Changing a nanobody against a Kurthia zopfii enzyme

The target is cytokinin riboside 5'-monophosphate phosphoribohydrolase from Kurthia zopfii: MKFLEACILKSIAVFCGSRFGVNPLFKVKAVELGKKLAENNITLIYGGANVGIMGLIADTVLAEGGKVIGVMPKSLEEREITHENLSELYIVDTMHERKQKMMDLSDGFIVYPGGIGTMEEYFEVFTWNMIGIIDKPCVLLNIEDYYTNLGKFLEQMCEEGFLNEAAFDKSILTDSIDEAIKIVTK

The starting binder is a 125-residue nanobody: DVQLVESGGGSVQAGGSLRLSCAASGKTPRIRVMGWFRQAPGKEREGVAAGTMRFGRTYYADSVKGRFTVSLDNAENTVYLQMNSLKPEDTALYYCAARLTLPKGPLAPEEYDYWGQGTQVTVSS

Co-folded model of the target and the binder:
């Protein structure tokens, strides 16, 4: 029997960029996401950097009294400025170990608008869910239709026979932060 | 039960325009594609246009490209067909159809699960 305490404390990875992007709404929505993570007692798992959207989300969660865990590879310390005030910081040797550690620490994933590295992280989690290595919710946060063309490309994969409907249905997109949090926390 | 209800058919002179609409109602499973098919007397039913409900990819028969436009309203489970520059050879019974699958053959009638009763389009010269 589950009690009120079984309102499970969750840890959610946010895959996002070290830049801000051009559209000012990316900053606004990042602040909103950070606040809602803290409000829901969700530990933020992220790349550990103090720059761009990564730094902004982390700073927001911390300012709201929430917990933030960073995972920073030694190979990127010179390129990404490590955040110095996190609740916990894991230093790993490689990008592969960073992704594996973030995945192990996280109950679910939110994919914020970002670049190629963000997409690599999304497709790794998507593939692992598709082949059954993990079973953890993953949501693309489709702010300002940023991921709509990715959705169309996934439909094209189905049309060409490279992706079946069961796998396609694991692609979850929403433009609502509240809905994204619901999905990744069940 | 899924019911597909077409509207907008009628008679028009060559060069004219018509707009068809079709809404799915009832207890529908997840519809992934809606489309338009047509059948002229003595001919087989052929695909005209279709679109994916979630992300809006569209497909057209070569004979209608540039003249017809399909559009979709996923929230209302509705598909539209704007038909411009109509020709006498466009005269046919037009059917709305829906399918539960994505994938190859977006204009293949055998891939569609639900069908409307059809609406007549007549283009006079």
């Amino acid at each position: 029997m589950k009690f009120l305490e079984a309102c499970i404390l969750k840890s959610i990875a946010v895959f996002c960029g070290s830049r801000f992007g051009v559209n000012p709404l990316f900053k606004v929505k990042a602040v909103e996401l950070g606040k809602k993570l803290a409000e829901n007692n969700i530990t933020l798992i992220y790349g550990g950097a103090n720059v761009g959207i990564m730094g902004l989300i982390a700073d927001t969660v911390l300012a709201e009294g929430g917990k933030v865990i960073g995972v920073m590879p030694k190979s990127l310390e010179e390129r990404e400025i490590t955040h110095e005030n996190l609740s916990e910081l894991y230093i790993v040797d490689t990008m592969h170990e960073r992704k594996q550690k973030m995945m192990d620490l996280s109950d679910g994933f939110i994919v914020y608008p970002g670049g190629i590295g963000t997409m690599e992280e999304y497709f790794e989690v998507f593939t692992w869910n598709m082949i059954g290595i993990i079973d953890k919710p993953c949501v693309l946060l489709n702010i300002e239709d940023y991921y709509t063309n990715l959705g169309k490309f996934l439909e094209q994969m189905c049309e060409e026979g490279f992706l079946n409907e069961a796998a396609f249905d694991k692609s979850i997109l929403t433009d609502s932060i509240d809905e994204a949090i619901k999905i990744v926390t069940k | 039960d899924v019911q597909l209800v077409e509207s907008g058919g009628g008679s028009v002179q060559a060069g004219g325009s018509l707009r068809l609409s079709c809404a799915a109602s009832g207890k529908t499973p997840r519809i992934r594609v809606m489309g338009w098919f047509r059948q002229a007397p003595g001919k087989e039913r052929e695909g005209v246009a279709a679109g994916t409900m979630r992300f809006g990819r569209t497909y057209y028969a070569d004979s209608v490209k540039g003249r017809f436009t399909v559009s979709l309203d996923n929230a209302e489970n509705t598909v539209y067909l704007q038909m411009n520059s109509l020709k006498p050879e466009d005269t046919a019974l037009y059917y709305c159809a829906a399918r539960l699958t994505l994938p190859k053959g977006p204009l293949a009638p055998e891939e569609y699960d639900y069908w409307g009763q059809g609406t007549q389009v007549t283009v006079s010269s």

The site is largely helical and rich in acidic residues, with target E155, E159, E165 and D169 alongside nonpolar C158, F168 and L173. From the binder's CDR1 loop, R30 and R32 form salt bridges with D169. CDR2 meets E155, E159 and the surface around F168, while CDR3 rests L102 against C158 and F168.

Numbering runs sequentially along each chain, without an antibody scheme, and every residue mentioned with a number above 125 belongs to the target. All structures and effects on binding are computed estimates, untested by experiment. Each step alters the best design so far, called the reference, and is compared with it.

Step 1 is P106V in CDR3, probably a neutral change for predicted binding. The proline only grazes target E159, and valine has no lasting contact with the target, so there seems little to lose. The reference stays.

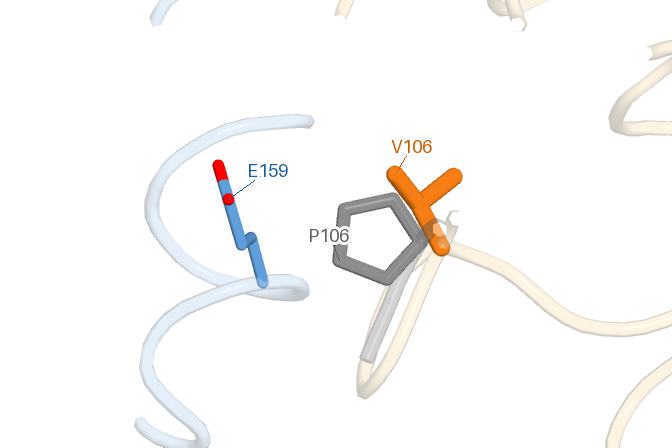
P106V beside target E159, with the old side chain gray, the new one orange and target residues blue. Only one of the repeated predictions is pictured each time, with dashes for its possible hydrogen bonds; the text goes by what most predictions agree on, which may be fewer bonds.

In step 2, T52V and L102Y together seem strongly unfavorable to modeled binding. Binder T52 hydrogen-bonds to target E155, which valine's side chain cannot do, and tyrosine adds bulk where L102 meets C158 and F168. The variant cannot be placed reliably on the target, so both explanations are conjecture, and neither change is kept.

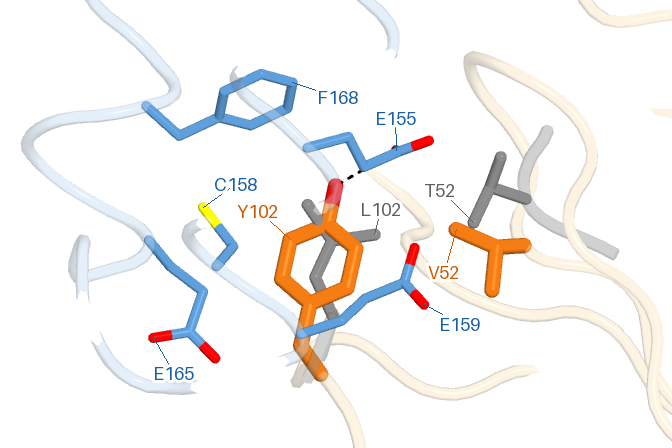
L102Y and T52V with target E155, C158, E159, E165 and F168.

The modeled interface after step 3, K104Y, is plausibly as stable as before. This CDR3 lysine skims target C158 and E159, and tyrosine only brushes E159. Neither engages much in this setting, and K104 remains.

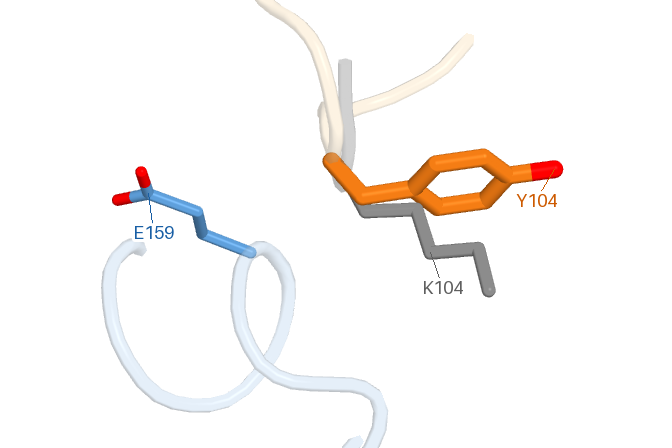
K104Y beside target E159.

Step 4 makes the change P103K in CDR3, and the predicted outcome is a large improvement. Like the proline, K103 lightly touches target E159, and it also grazes E165. The clearer gain is next door, where binder K104 now packs against E159 and forms a salt bridge with E160. Removing a rigid proline may let the loop settle differently, while the added positive charge suits an acidic surface. This design becomes the reference.

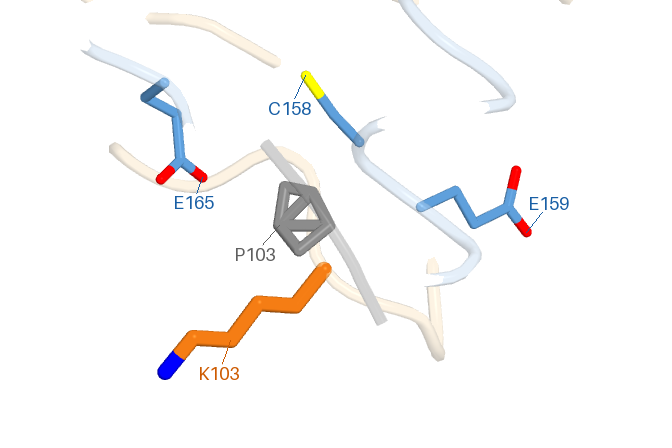
P103K with target C158, E159 and E165.

Step 5 combines R30Y, R54N and K104L, giving what is predicted to be a much worse binder. In the reference, R30 pairs with target D169, K104 pairs with E160, and R54 lies against F168 while hydrogen-bonding to S171. Each change removes a positive charge, a plausible cost here, but no dependable bound structure emerges to show which matters. All are dropped.

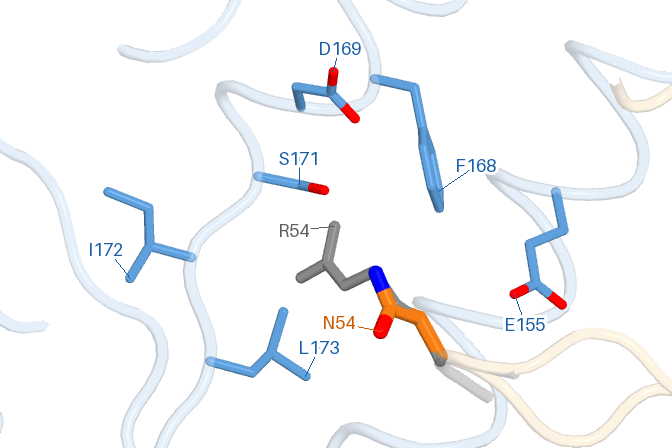
R54N overlaid on the reference pose, with target E155, F168, D169, S171, I172 and L173.

It seems that R32N, F55H and K103R, placed in the reference at step 6, are highly unfavorable to predicted binding. Asparagine cannot reproduce the salt bridge from R32 to target D169. Histidine is smaller and more polar than F55, which nestles among G151, K152, E155, F168 and L173. Position 103 keeps its charge. The variant's placement is uncertain, leaving the cause open, and the reference holds.

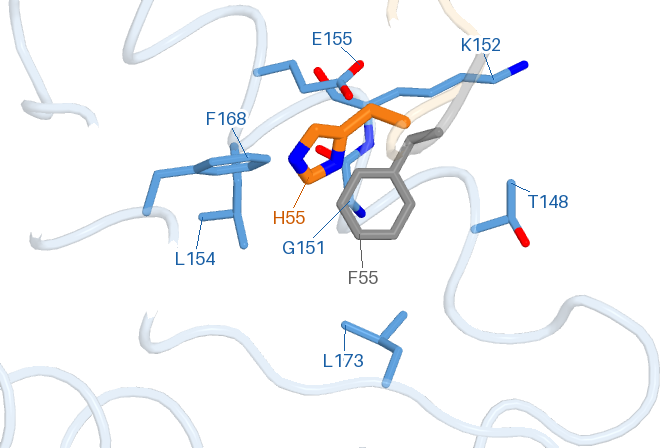
F55H overlaid on the reference pose, with target T148, G151, K152, L154, E155, F168 and L173.

After R54V and K104R in step 7, the interface is expected to be far less stable. R104 preserves the lysine's contacts with target E159 and E160. V54, however, gives up the packing on F168 and the hydrogen bonds to the backbone and side chain of S171, and merely brushes E155. That makes position 54 the likelier cause, and the pair is set aside.

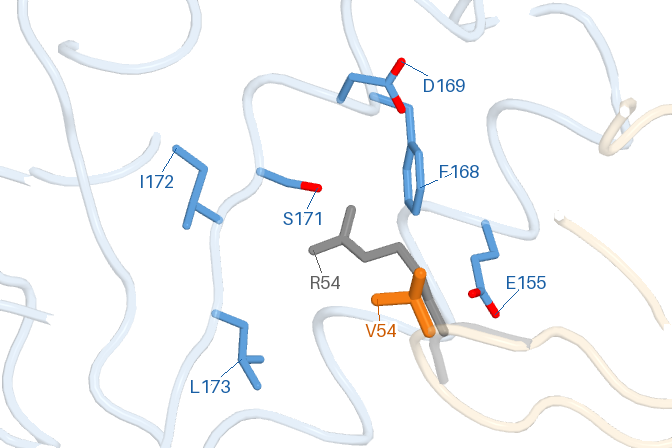
R54V with target E155, F168, D169, S171, I172 and L173.

Step 8 brings Y59F to CDR2, with essentially no change in computed binding. Without the hydroxyl, the hydrogen bond to target E159 disappears and the ring hardly reaches that residue. A bond visible in a model can apparently contribute little, perhaps because water serves the glutamate equally well. Y59 stays.

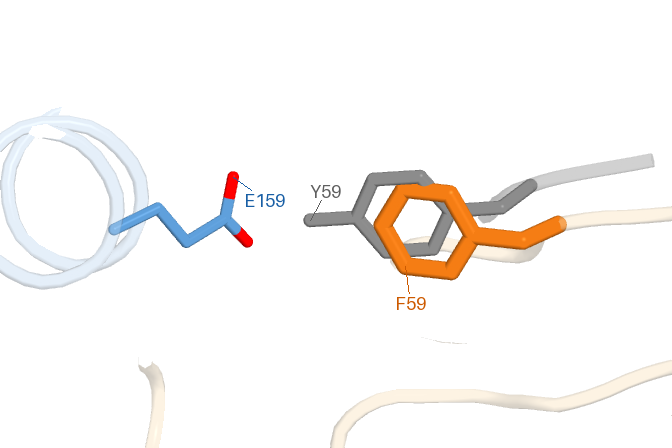
Y59F beside target E159.

Step 9 pairs R32Y with R57T, probably a better binder according to the prediction. Y32 replaces the salt bridge to target D169 with a hydrogen bond, keeps the contact with E165, and adds packing against F168 and D169. T57 hydrogen-bonds to E155, surrendering the arginine's salt bridge to E159 and its packing along K152, E155 and Q156. Binder Y59 also stops packing on E159. A closer fit may outweigh the lost charge pairs, though neither change can be credited alone. Both enter the reference.

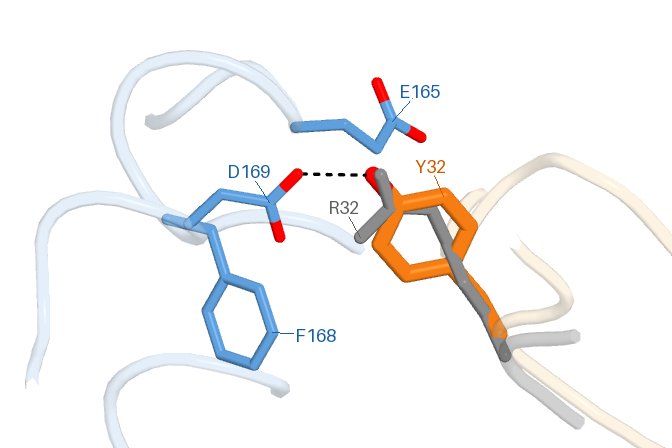
R32Y with target E165, F168 and D169.

In step 10, Y59K, K104G and P106Y appear favorable to modeled binding. All converge on target E159: K59 turns a hydrogen bond into a salt bridge, G104 makes a backbone-to-backbone hydrogen bond, and Y106 packs where proline had no steady contact. Binder T101 also gains a hydrogen bond to E165, and K103 settles against G161. Glycine's flexibility may let the loop come closer, helping offset the lost K104 salt bridge to E160. The whole set is carried forward.

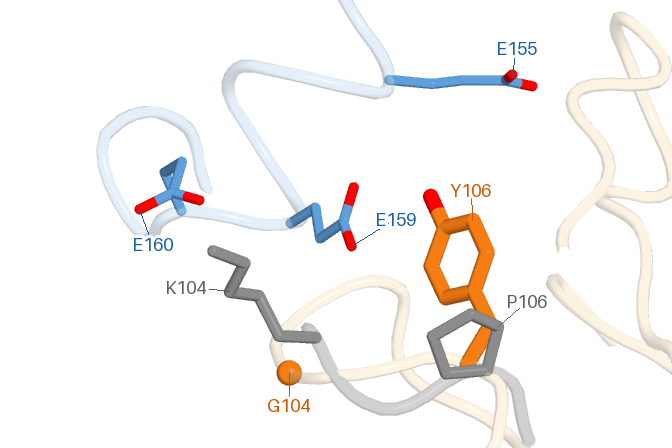
K104G and P106Y with target E155, E159 and E160.

The modeled interface after Y32K, F55Y and T57R, in step 11, is plausibly less stable. K32 forms a salt bridge with target D169 but loses the tyrosine's packing. Y55 keeps the phenylalanine's contacts, and R57 recovers its original ones. At E165, binder L102 gains packing while T101 loses its hydrogen bond. As in step 9, fit seems to count for more than extra salt bridges, although the new hydroxyl at 55 could also carry a cost. The reference is unchanged.

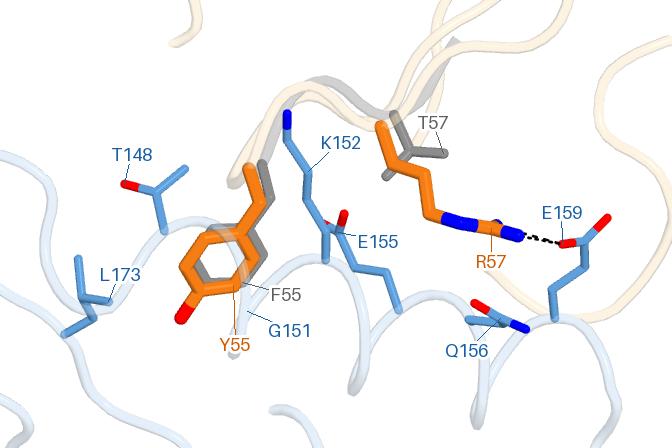
F55Y and T57R with target T148, G151, K152, E155, Q156, E159 and L173.

Step 12 introduces G56L in CDR2, and predicted binding declines. Glycine scarcely meets target K152 and E155, whereas leucine packs on both and on G151, so the contacts do not explain the result. The loop may need a backbone shape that glycine adopts more easily. G56 is retained.

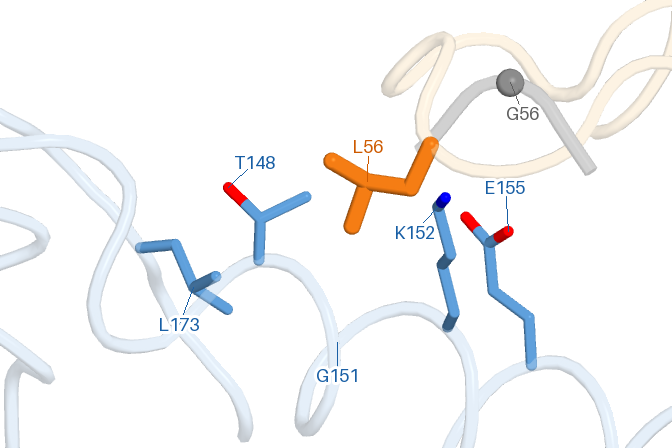
G56L with target T148, G151, K152, E155 and L173.

Step 13, R54I with Y106M, yields a much worse binder by computation. Isoleucine still rests on target F168 but lacks the hydrogen bonds to S171, and methionine only skims E159, where tyrosine packed. Binder Y32 also loses its hold on F168 and D169, suggesting that the disturbance spreads beyond the changed positions. Neither change is kept.

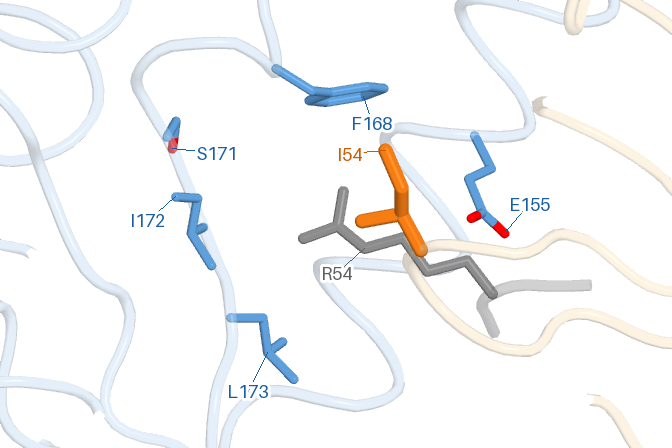
R54I with target E155, F168, S171, I172 and L173.

At step 14, L100I and G105A in CDR3 seem inconsequential for predicted binding. Position 100 loses a faint contact with target E165, and position 105 remains at the fringe of E159. The hydrogen bond from binder T101 to E165 also goes, so it is probably a minor contributor. The reference stands.

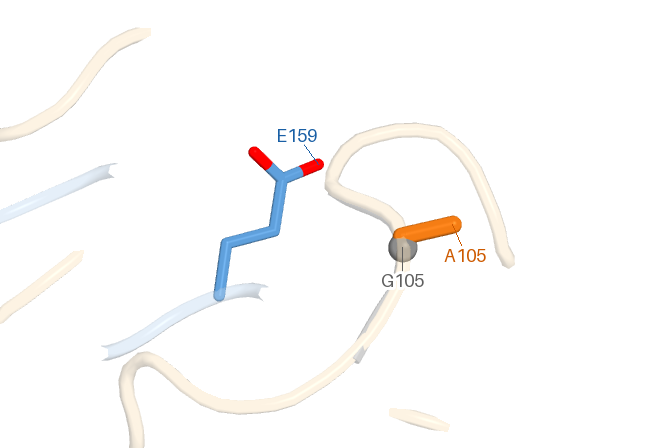
G105A beside target E159.

With R54E and L102F in step 15, the interface is predicted to be much less stable. The binder sits differently: E54 leaves target F168 and S171 and just grazes K152, while F102 packs among G151, E155, F168 and L173 and makes a backbone hydrogen bond with L173. The acidic site may repel glutamate, or the larger ring may not fit where leucine did. Both are discarded.

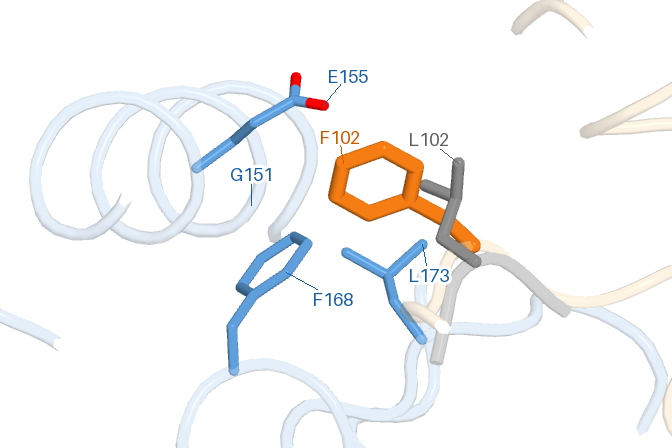
L102F, with the old binder overlaid on the new pose, beside target G151, E155, F168 and L173.

Step 16 makes the changes T52H and T57Y, and the computed outcome is a steep decline. Both threonines hydrogen-bond to target E155, and bulky rings could crowd that glutamate. No trustworthy bound arrangement is available to check this idea, and the threonines stay.

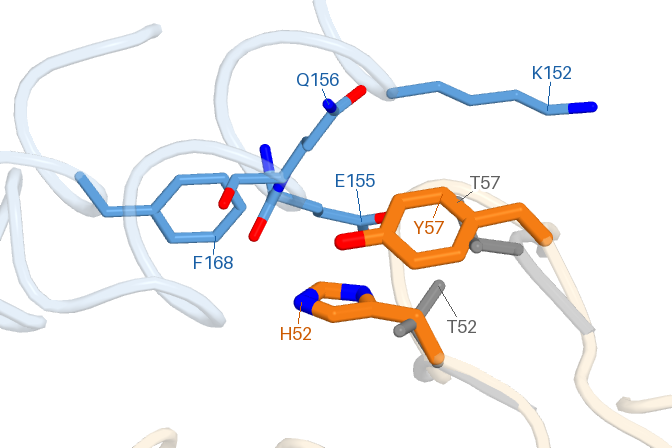
T57Y and T52H overlaid on the reference pose, with target K152, E155, Q156 and F168.

Step 17 joins Y32F, K103L and Y106S, for a binder expected to be far worse. The changes remove a hydroxyl that probably bonds to target D169, the lysine resting on G161, and the ring against E159. Any of these could matter, but the variant has no reliable position on the target, and it is not adopted.

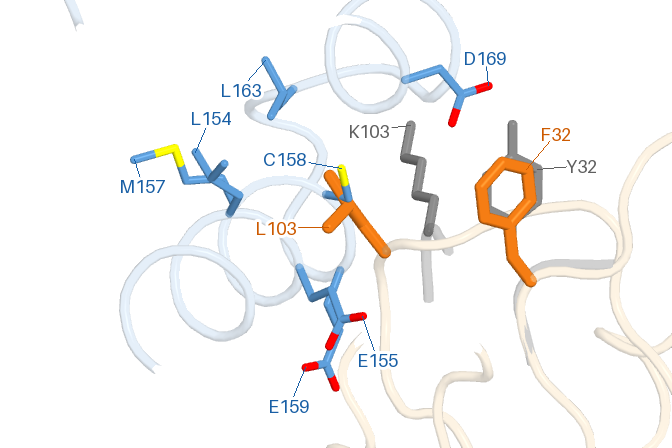
K103L and Y32F overlaid on the reference pose, with target L154, E155, M157, C158, E159, L163 and D169.

The best design overall comes from step 10 and carries R32Y, R57T, Y59K, P103K, K104G and P106Y. Its interface is modeled with confidence, and its predicted binding is far better than that of the starting nanobody.

Its sequence is: DVQLVESGGGSVQAGGSLRLSCAASGKTPRIYVMGWFRQAPGKEREGVAAGTMRFGTTKYADSVKGRFTVSLDNAENTVYLQMNSLKPEDTALYYCAARLTLKGGYLAPEEYDYWGQGTQVTVSS

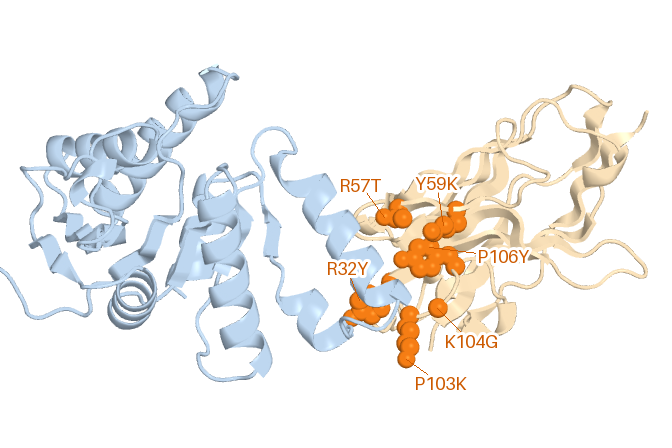
The final complex, with the target pale blue, the binder pale orange and side chains that differ from the start as orange spheres.

Against this target, the predictions favor a binder that covers the surface around F168 and gives the nearby acidic residues well-placed partners. In CDR1, that means R30 and an aromatic hydrogen-bond donor, Y32, facing D169. In CDR2, it means small hydroxyl-bearing residues at 52 and 57 for E155, a nonpolar ring at 55, lysine at 59 for E159, and arginine at 54 reaching F168 and S171. Every variant that replaces R54 fares far worse, though each has other changes too.

In CDR3, the predictions favor leucine at 102, lysine over proline at 103, and G104 with Y106 against target E159. They argue against bulk at binder positions 52, 56 and 57, short or acidic side chains at 54, and salt bridges gained at the expense of aromatic packing. The preferences at 103 and 56 rest on single changes, while the rest are inferred from contacts and from changes made together.